A protein surface built largely from beta strands poses an awkward chemical problem for a small helical binder. Greasy side chains need covering, while the charges and backbone groups beside them need either a partner or continued access to water. The surface here belongs to the bacterial UPF0311 protein FP816_20790, and the binder is a 90-residue minibinder. Every structure and every effect on binding below comes from computer prediction, and none has been measured.

The target sequence: MESNPLPNEIHTEFVFEAKVGIGSTLVIGPSSRGKSQLIPITGGTFSGPNIQGTVVPGGADWQCTRPDGVMTICARYTLKTHDNALISVVNKGLVHMGKNPDGSPLVYVRTVPAFEAPVGPYDWLNKSIFLGTLTLAPPRDKQVIIRVYRVF

The starting binder: MIYTDDDAVEMLEYAEDILKKVPESEAYYYARRIYWRLVIIKRDTGDKKVSKTIGKFFDIIDKSDELDDKEIKELIDLLKELRKLYEERQ

Predicted complex (target, then binder):
């Protein structure tokens, strides 16, 4: 292609989708920062054009709803690629729900996952900023769907 | 993501059950996740009765970040009403 991203312009490219198993909510309750809870991560799979594998069980998402109603998330877990690389993930984000000024439903969910990949074929994860989405898989609290995009 | 009618019924049954089982002090945390799922349903539904009933659920949650037993019963009753609306569409 003859056009390139401008230095001051952001482009994104899809990296992978994850189907992440989650456990029952562990209510911490009110704290100095807000209303806190923990969501266990029980496993899952992820797949994209250049990376795929499984989600290692044992991570969790630490969530805190601020007094203004915005929920911060901080998920920590490990990915295992099909060729056995172990990649650390810290996925931070913001979630808020309610209504737009016109009364229509508002759902804002955006994340900024950070990776630590070992030396090898996935080192590109260490060298870029990524953005992500998160949604609840129907019908009930068994799985979330995460999509990750590389920022250029 | 779009919920089918069957997905919605299953979610509503689960939501009714969980709000009945959890301690009063924990109900708000579960109700917020139910809220998130209801936003998806309300966005996608063309059924005015479903949308209005979901709006009542939102009104209760939007008023306070705590729930007492009366409010929890109201939320459960609204979830039952929603489930019946979906079952009547059969």

The binder lays its second helix across the target's strands, while its N-terminus and first helix meet the stretch around target P138 to R140. Each design is compared with the parent, meaning the best binder so far.

The first design changes E to D at position 26 and R to A at position 37, both in the second helix. E26 rests on target V27, while R37 lies against target L136 and R140, hydrogen bonds to the backbone of A137 and R140, and forms a salt bridge with D141. The predicted effect on binding: essentially none, so the parent stays. D26 still reaches V27, but A37 only grazes L136. The arginine's polar network looks impressive, yet it appears to be dispensable.

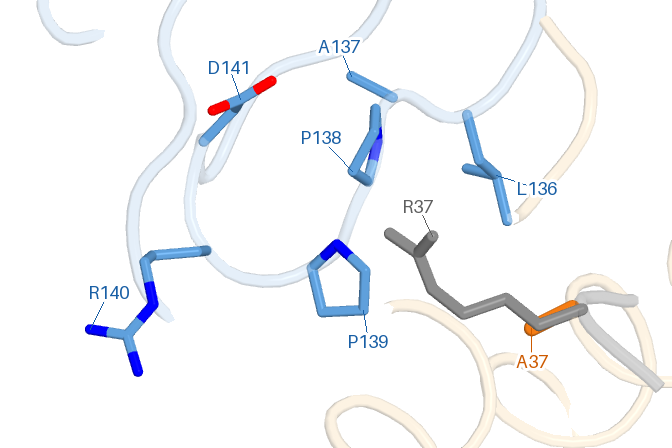
R to A at binder position 37 beside target L136 to D141, with the old side chain gray, the new one orange and target residues blue. These views use one predicted model apiece and draw its polar contacts as dashes; some don't hold up in repeat predictions, and the text doesn't count them.

Next come E to W at position 10 and D to I at position 65. E10, in the first helix, touches target P139 and pairs with R140, and D65 sits in a loop against target K35. In a word, the prediction is worse, and by a wide margin. The model finds no convincing placement for the binder. Both replacements put a hydrophobic group where an acid faced a positive charge, and either could be responsible.

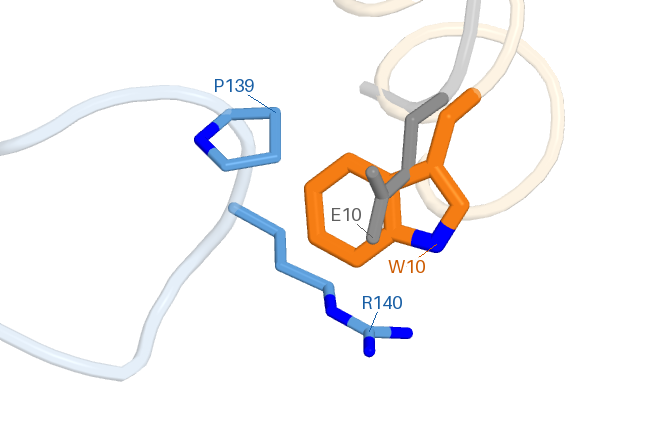
E to W at position 10, overlaid on the parent's pose near target P139 and R140.

Another design changes Y to K at position 3 and Y to A at position 14. Y3, in the N-terminal loop, covers target P138, and Y14, in the first helix, leans on target R140 and D141. With these replacements, the complex is expected to be much less stable, and its geometry becomes uncertain. Aromatic rings sit well against proline and the flat end of arginine, so losing both rings may loosen this edge of the interface.

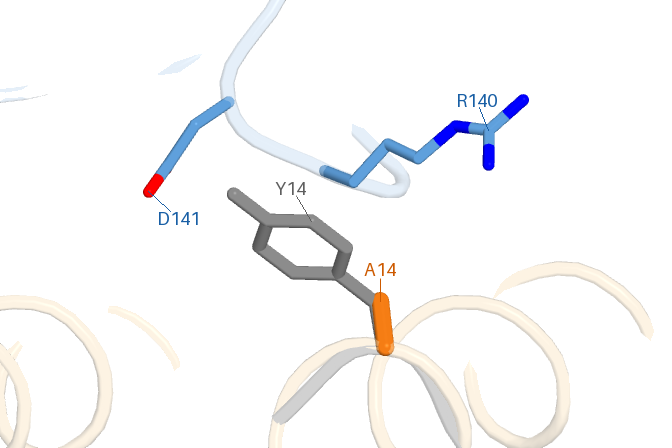
Y to A at position 14, overlaid on the parent's pose near target R140 and D141.

Y to R at position 14 is then paired with Y to W at position 29. Y14 lies by target R140 and D141, while Y29, in the second helix, nestles among target V27, G29, K35 and Q37. The modelled effect: strongly unfavorable, with no reliable pose. An arginine could be repelled by target R140, or tryptophan could be too large for the shallow space over target G29.

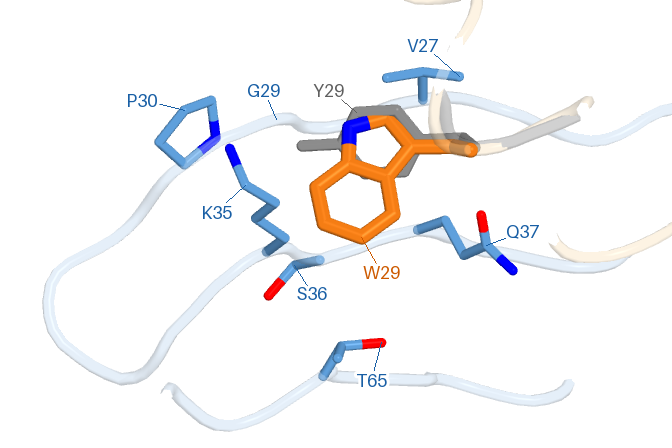
Y to W at position 29, overlaid on the parent's pose among target V27, G29, K35 and Q37.

The following design changes Y to R at position 29 and W to E at position 36. Y29 occupies the spot just described, and W36 spreads across target V95, M97, V107, V109, L134 and L136. The forecast can be summed up as far worse. No dependable complex emerges. A carboxylate on that hydrophobic patch would give up water for little in return, which makes position 36 the natural suspect, though the loss of Y29 may matter too.

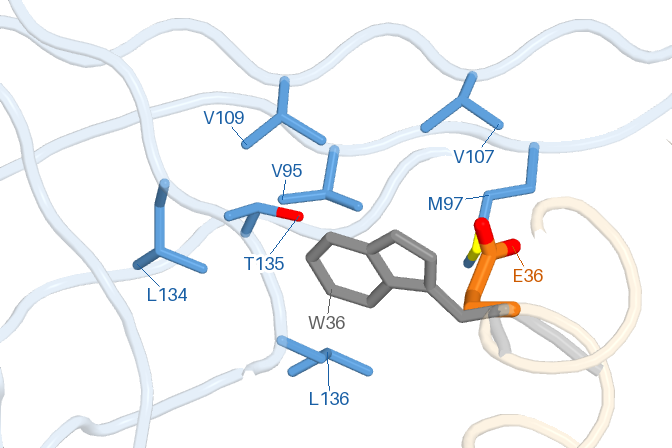
W to E at position 36, overlaid on the parent's pose by target V95, M97, V107, V109, L134 and L136.

Now take R to M at position 33 with R to E at position 37. R33 hydrogen bonds to target T25, and both arginines touch target L136 and form salt bridges with D141. If the binder takes on this pair, the predicted complex is far less stable. M33 merely brushes target Q37, Q63 and L136, while E37 rests on L136 and P139. Since alanine is tolerated at 37, the likelier causes are losing R33 as well or bringing a negative charge near target D141.

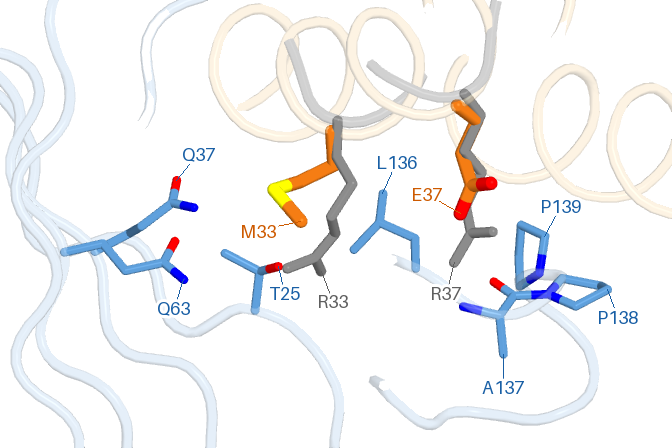
R to M at position 33 and R to E at position 37, with target T25, Q37, Q63 and L136 to P139.

Back near the N-terminus, a design changes Y to F at position 3 and E to L at position 10. Y3 covers target P138, and E10 meets target P139 and R140. The computed effect: very unfavorable. The binder has no well-defined position on the target. Phenylalanine keeps the ring, and both designs that make position 10 hydrophobic fare badly, so suspicion falls on the missing acid. A role for the tyrosine hydroxyl can't be excluded.

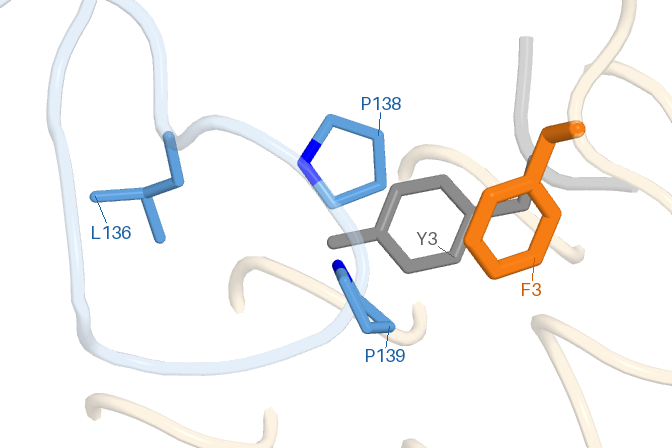
Y to F at position 3, overlaid on the parent's pose near target L136, P138 and P139.

Two peripheral residues follow, with I to G at position 40 and E to M at position 66. I40, in the second helix, only skims target T135, and E66, in a loop, hardly reaches target K35. The short verdict from the prediction is much worse, with no trustworthy pose. Such faint contacts don't explain it, although glycine's flexibility may weaken the helix that carries W36.

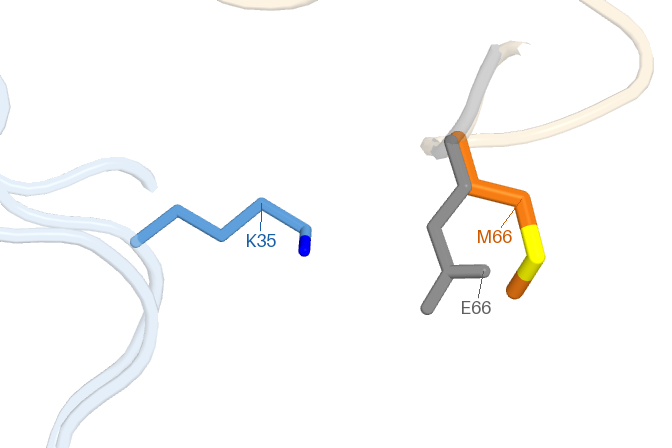
E to M at position 66, overlaid on the parent's pose near target K35.

The next replacements are M to R at position 1 and D to E at position 7. M1 lies on target P138 and I145, and D7, in the first helix, also touches P138. With both in place, the complex is predicted to be less stable. E7 keeps its contact, but R1 finds no lasting partner. A charged side chain probably prefers water to the small hydrophobic spot that methionine covers.

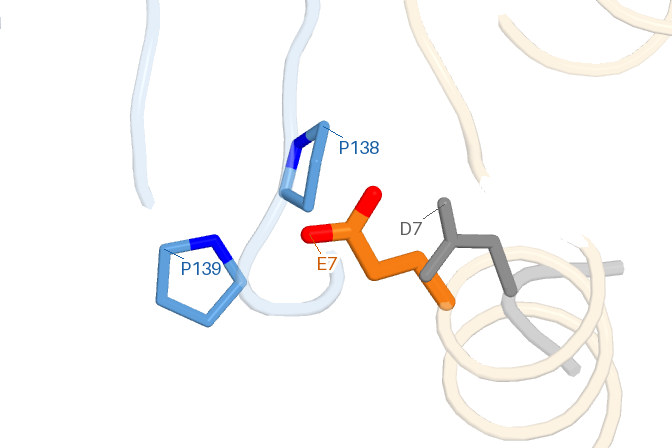
D to E at position 7, with target P138 and P139.

Another design changes M to L at position 1 and M to F at position 11. These methionines touch target P138 and I145, and target P139, respectively. The expected effect on binding: no real change, and the parent is kept. L1 holds the old contacts and adds target T135 and A137, while F11 makes only glancing contact with P139. A gain may offset a loss, or neither may matter much.

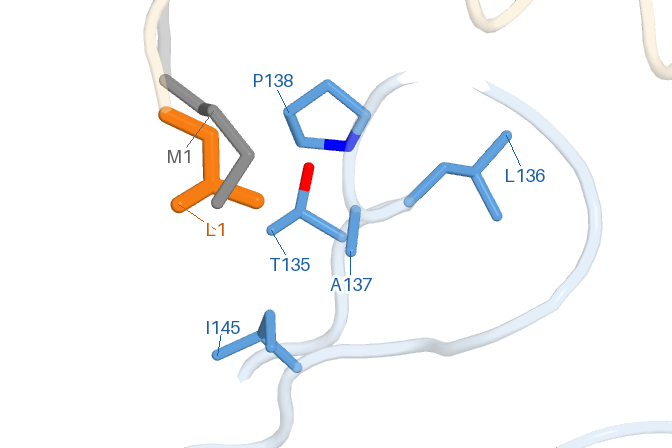
M to L at position 1, with target T135 to P138 and I145.

In the second helix, E to R at position 26 comes with Y to F at position 30. E26 touches target V27, while Y30 rests on target T25 and hydrogen bonds to its backbone. Put briefly, the modelled result is far worse, and the binder's placement is unresolved. Phenylalanine lacks the hydroxyl for that bond, and arginine reverses a charge that aspartate preserved. Either might account for the drop.

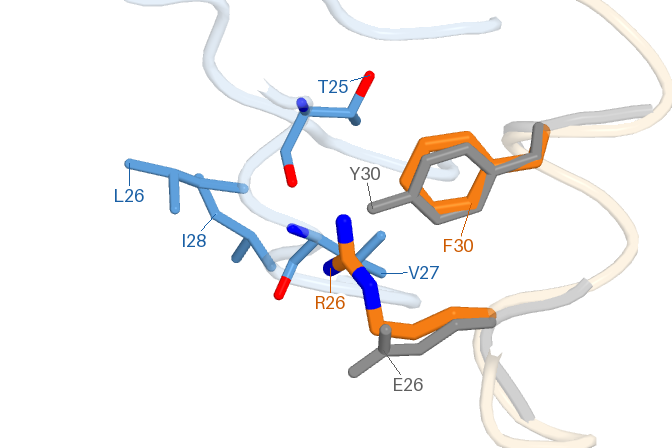
Y to F at position 30 and E to R at position 26, overlaid on the parent's pose beside target T25 to I28.

Lysine is tried next, as E to K at position 26 and R to K at position 37. The old residues contact target V27 and the target's L136 to D141 stretch, respectively. Given these replacements, the computed complex is much less stable, with no credible pose. Position 37 keeps its charge and can make do with alanine, so a positive charge at 26 is the likelier problem. The contact with V27 doesn't reveal why.

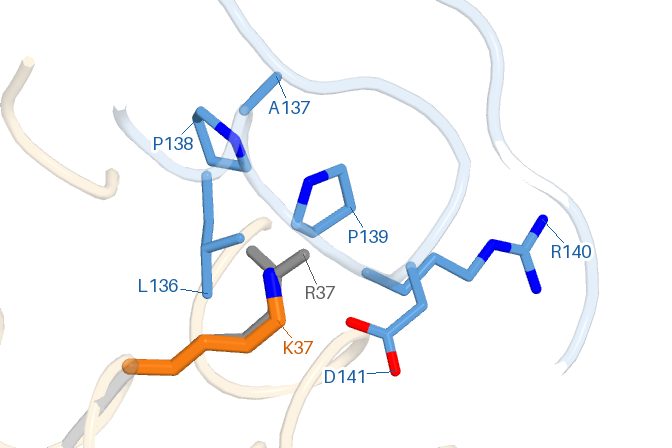
R to K at position 37, overlaid on the parent's pose beside target L136 to D141.

Then come I to T at position 40 and D to K at position 65. I40 is just within reach of target T135, and D65 lies against target K35. The predicted effect: strongly favorable, and this design becomes the parent. T40 has no persistent target contact, while K65 forms a backbone hydrogen bond with K35. Elsewhere, binder R32 reaches target M97, Y35 bonds to the backbone of target G98, and Y14 shifts toward target P139, though a few contacts are lost. Placing lysine near lysine is hardly an obvious gain, so the benefit may come from a subtle reseating of the binder, caused by either replacement or both.

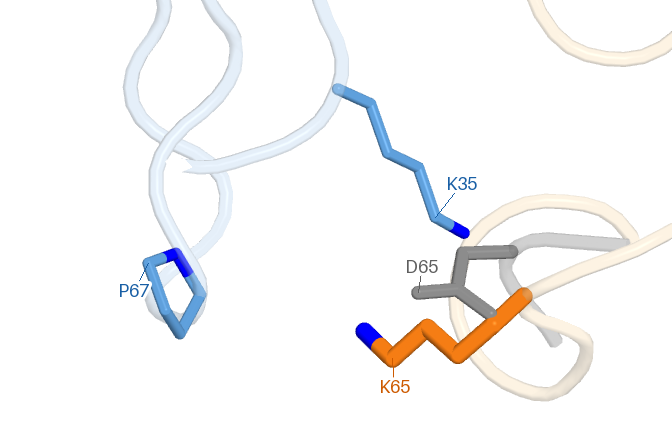
D to K at position 65, with target K35 and P67.

On this new parent, the third helix receives G to V at position 55 and F to W at position 58. G55 scarcely meets target K99 and P105, and F58 lies over target M97, G98 and K99. In one word, the prediction is better, so both replacements are carried forward. V55 now sits against target K99, S104 and P105, and W58 covers the same residues as the phenylalanine. Farther away, binder Y3 gains hydrogen bonds to the backbone of target L136 and A137. The larger side chains plausibly fill space beside the target's loop, though their contributions can't be separated.

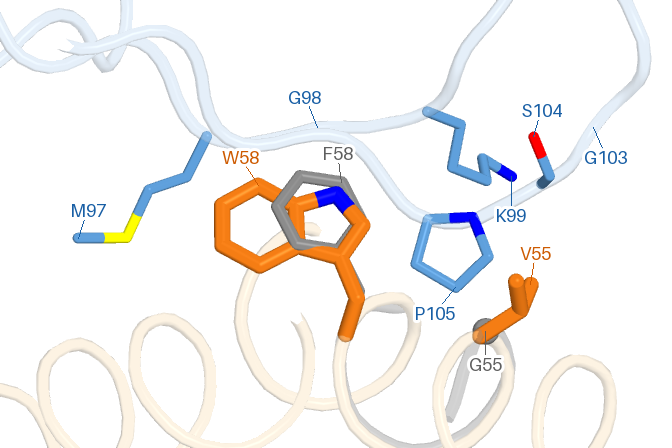
F to W at position 58 and G to V at position 55, with target M97 to K99 and G103 to P105.

The next design changes V to R at position 39 and E to A at position 66. V39, in the second helix, fits against target P105, L106 and V107, while E66 has only a marginal contact with target K35. Should the binder acquire both, the complex is expected to be far less stable. No clear pose is found. Arginine seems too long and polar for the valine's niche, but both designs that remove E66 do poorly, so that acid may matter more than its contacts suggest.

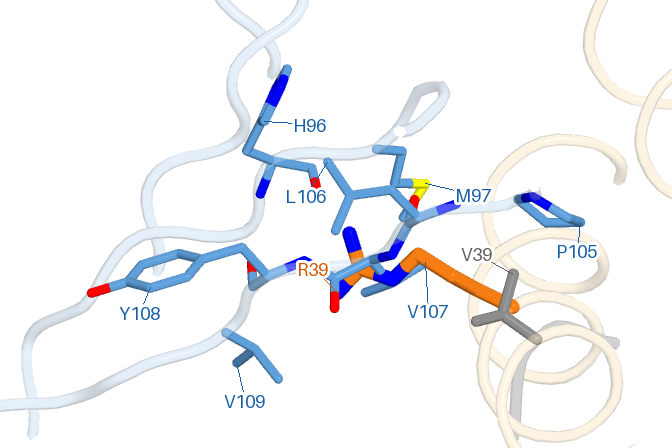
V to R at position 39, overlaid on the parent's pose near target H96, M97 and P105 to V109.

I to T at position 18 and I to V at position 41 alter residues in the first and second helices, neither in regular contact with the target. The modelled effect: about neutral, leaving the parent in place. T18 stays clear of the target and V41 picks up target P138, while binder Y3 loses its hydrogen bonds to the target's backbone. Contacts along this edge can apparently be traded at little cost.

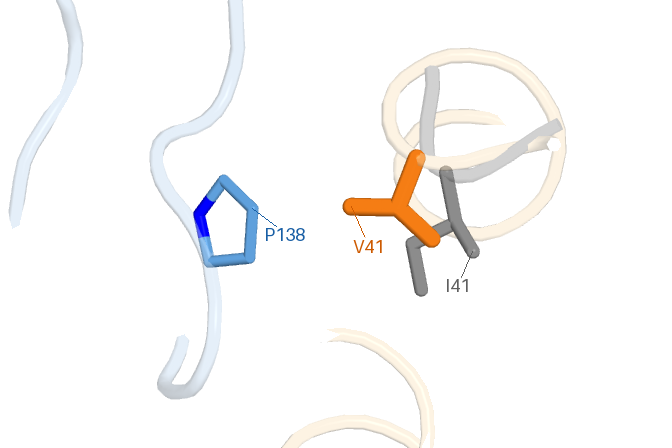
I to V at position 41, with target P138.

Now consider R to L at position 32 and R to H at position 37. In the parent, R32 touches target T65 and M97 and hydrogen bonds to T65 and the G69 backbone. R37 lies on target L136 and P139 and bonds to the A137 backbone. If one word has to describe the prediction, it is neutral, and the parent stands. L32 retains only M97, while H37 touches L136 and A137 and hydrogen bonds to target D141. Leucine's packing may compensate for the lost polar bonds, helped perhaps by a salt bridge that appears between binder R33 and target D141.

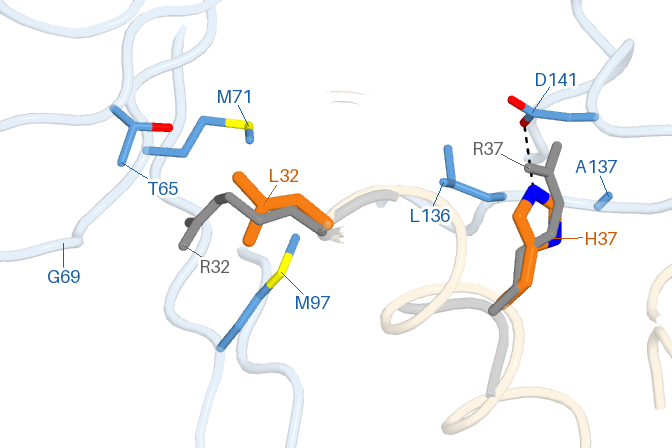
R to L at position 32 and R to H at position 37, with target T65, G69, M71, M97, L136, A137 and D141.

Another design combines R to A at position 32 with R to H at position 43. R32 bridges target T65, G69 and M97, whereas R43, in the same helix, just grazes target T135. With this pair, the predicted complex is less stable. A32 still touches M97, and H43 makes no consistent contact. Set beside the leucine result, this suggests that position 32 needs some bulk, although position 43 could share the blame.

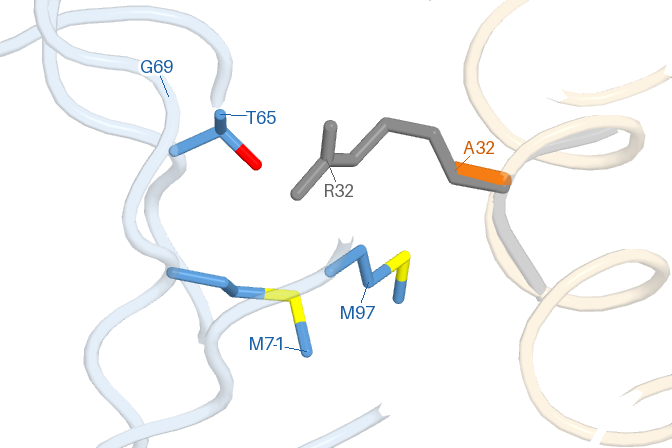
R to A at position 32, with target T65, G69, M71 and M97.

The best design overall carries I to T at position 40, G to V at position 55, F to W at position 58 and D to K at position 65. It is predicted to bind far better than the starting binder, and its interface is modelled with confidence.

Its sequence: MIYTDDDAVEMLEYAEDILKKVPESEAYYYARRIYWRLVTIKRDTGDKKVSKTIVKFWDIIDKSKELDDKEIKELIDLLKELRKLYEERQ

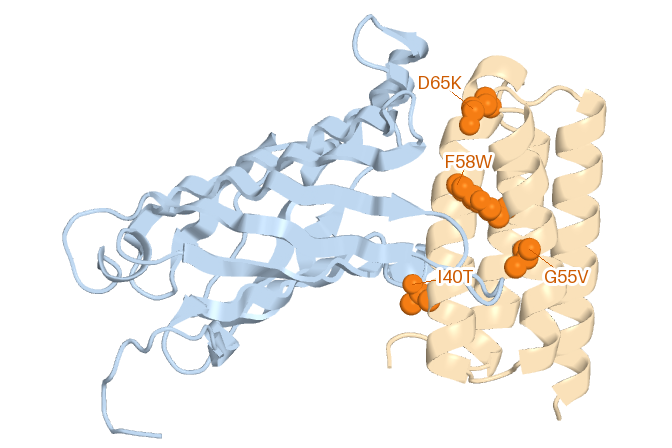
The final complex, with the target pale blue, the binder pale orange and the side chains that differ from the start as orange spheres.

So what does this target want? With the caveat that every replacement was tested in a pair, the predictions favor a hydrophobic center on the binder's second helix: a large aromatic at 36 over the target patch around V95, M97 and L136, and a compact nonpolar residue at 39. Around it, the favored designs keep tyrosines at 3, 14, 29 and 30, an acid at 10 facing target R140, acids at 26 and 66, arginine at 33, and arginine or leucine at 32. Position 37 is more forgiving, accepting alanine or histidine. The predicted gains come from threonine at 40 together with lysine at 65, and from valine at 55 together with tryptophan at 58 against the target's G98 to P105 loop.

The predictions argue against charges on the hydrophobic contacts at binder positions 1, 36 and 39, a positive residue at 26, an acid at 37, a greasy one at 10, and glycine at 40 within the main binding helix.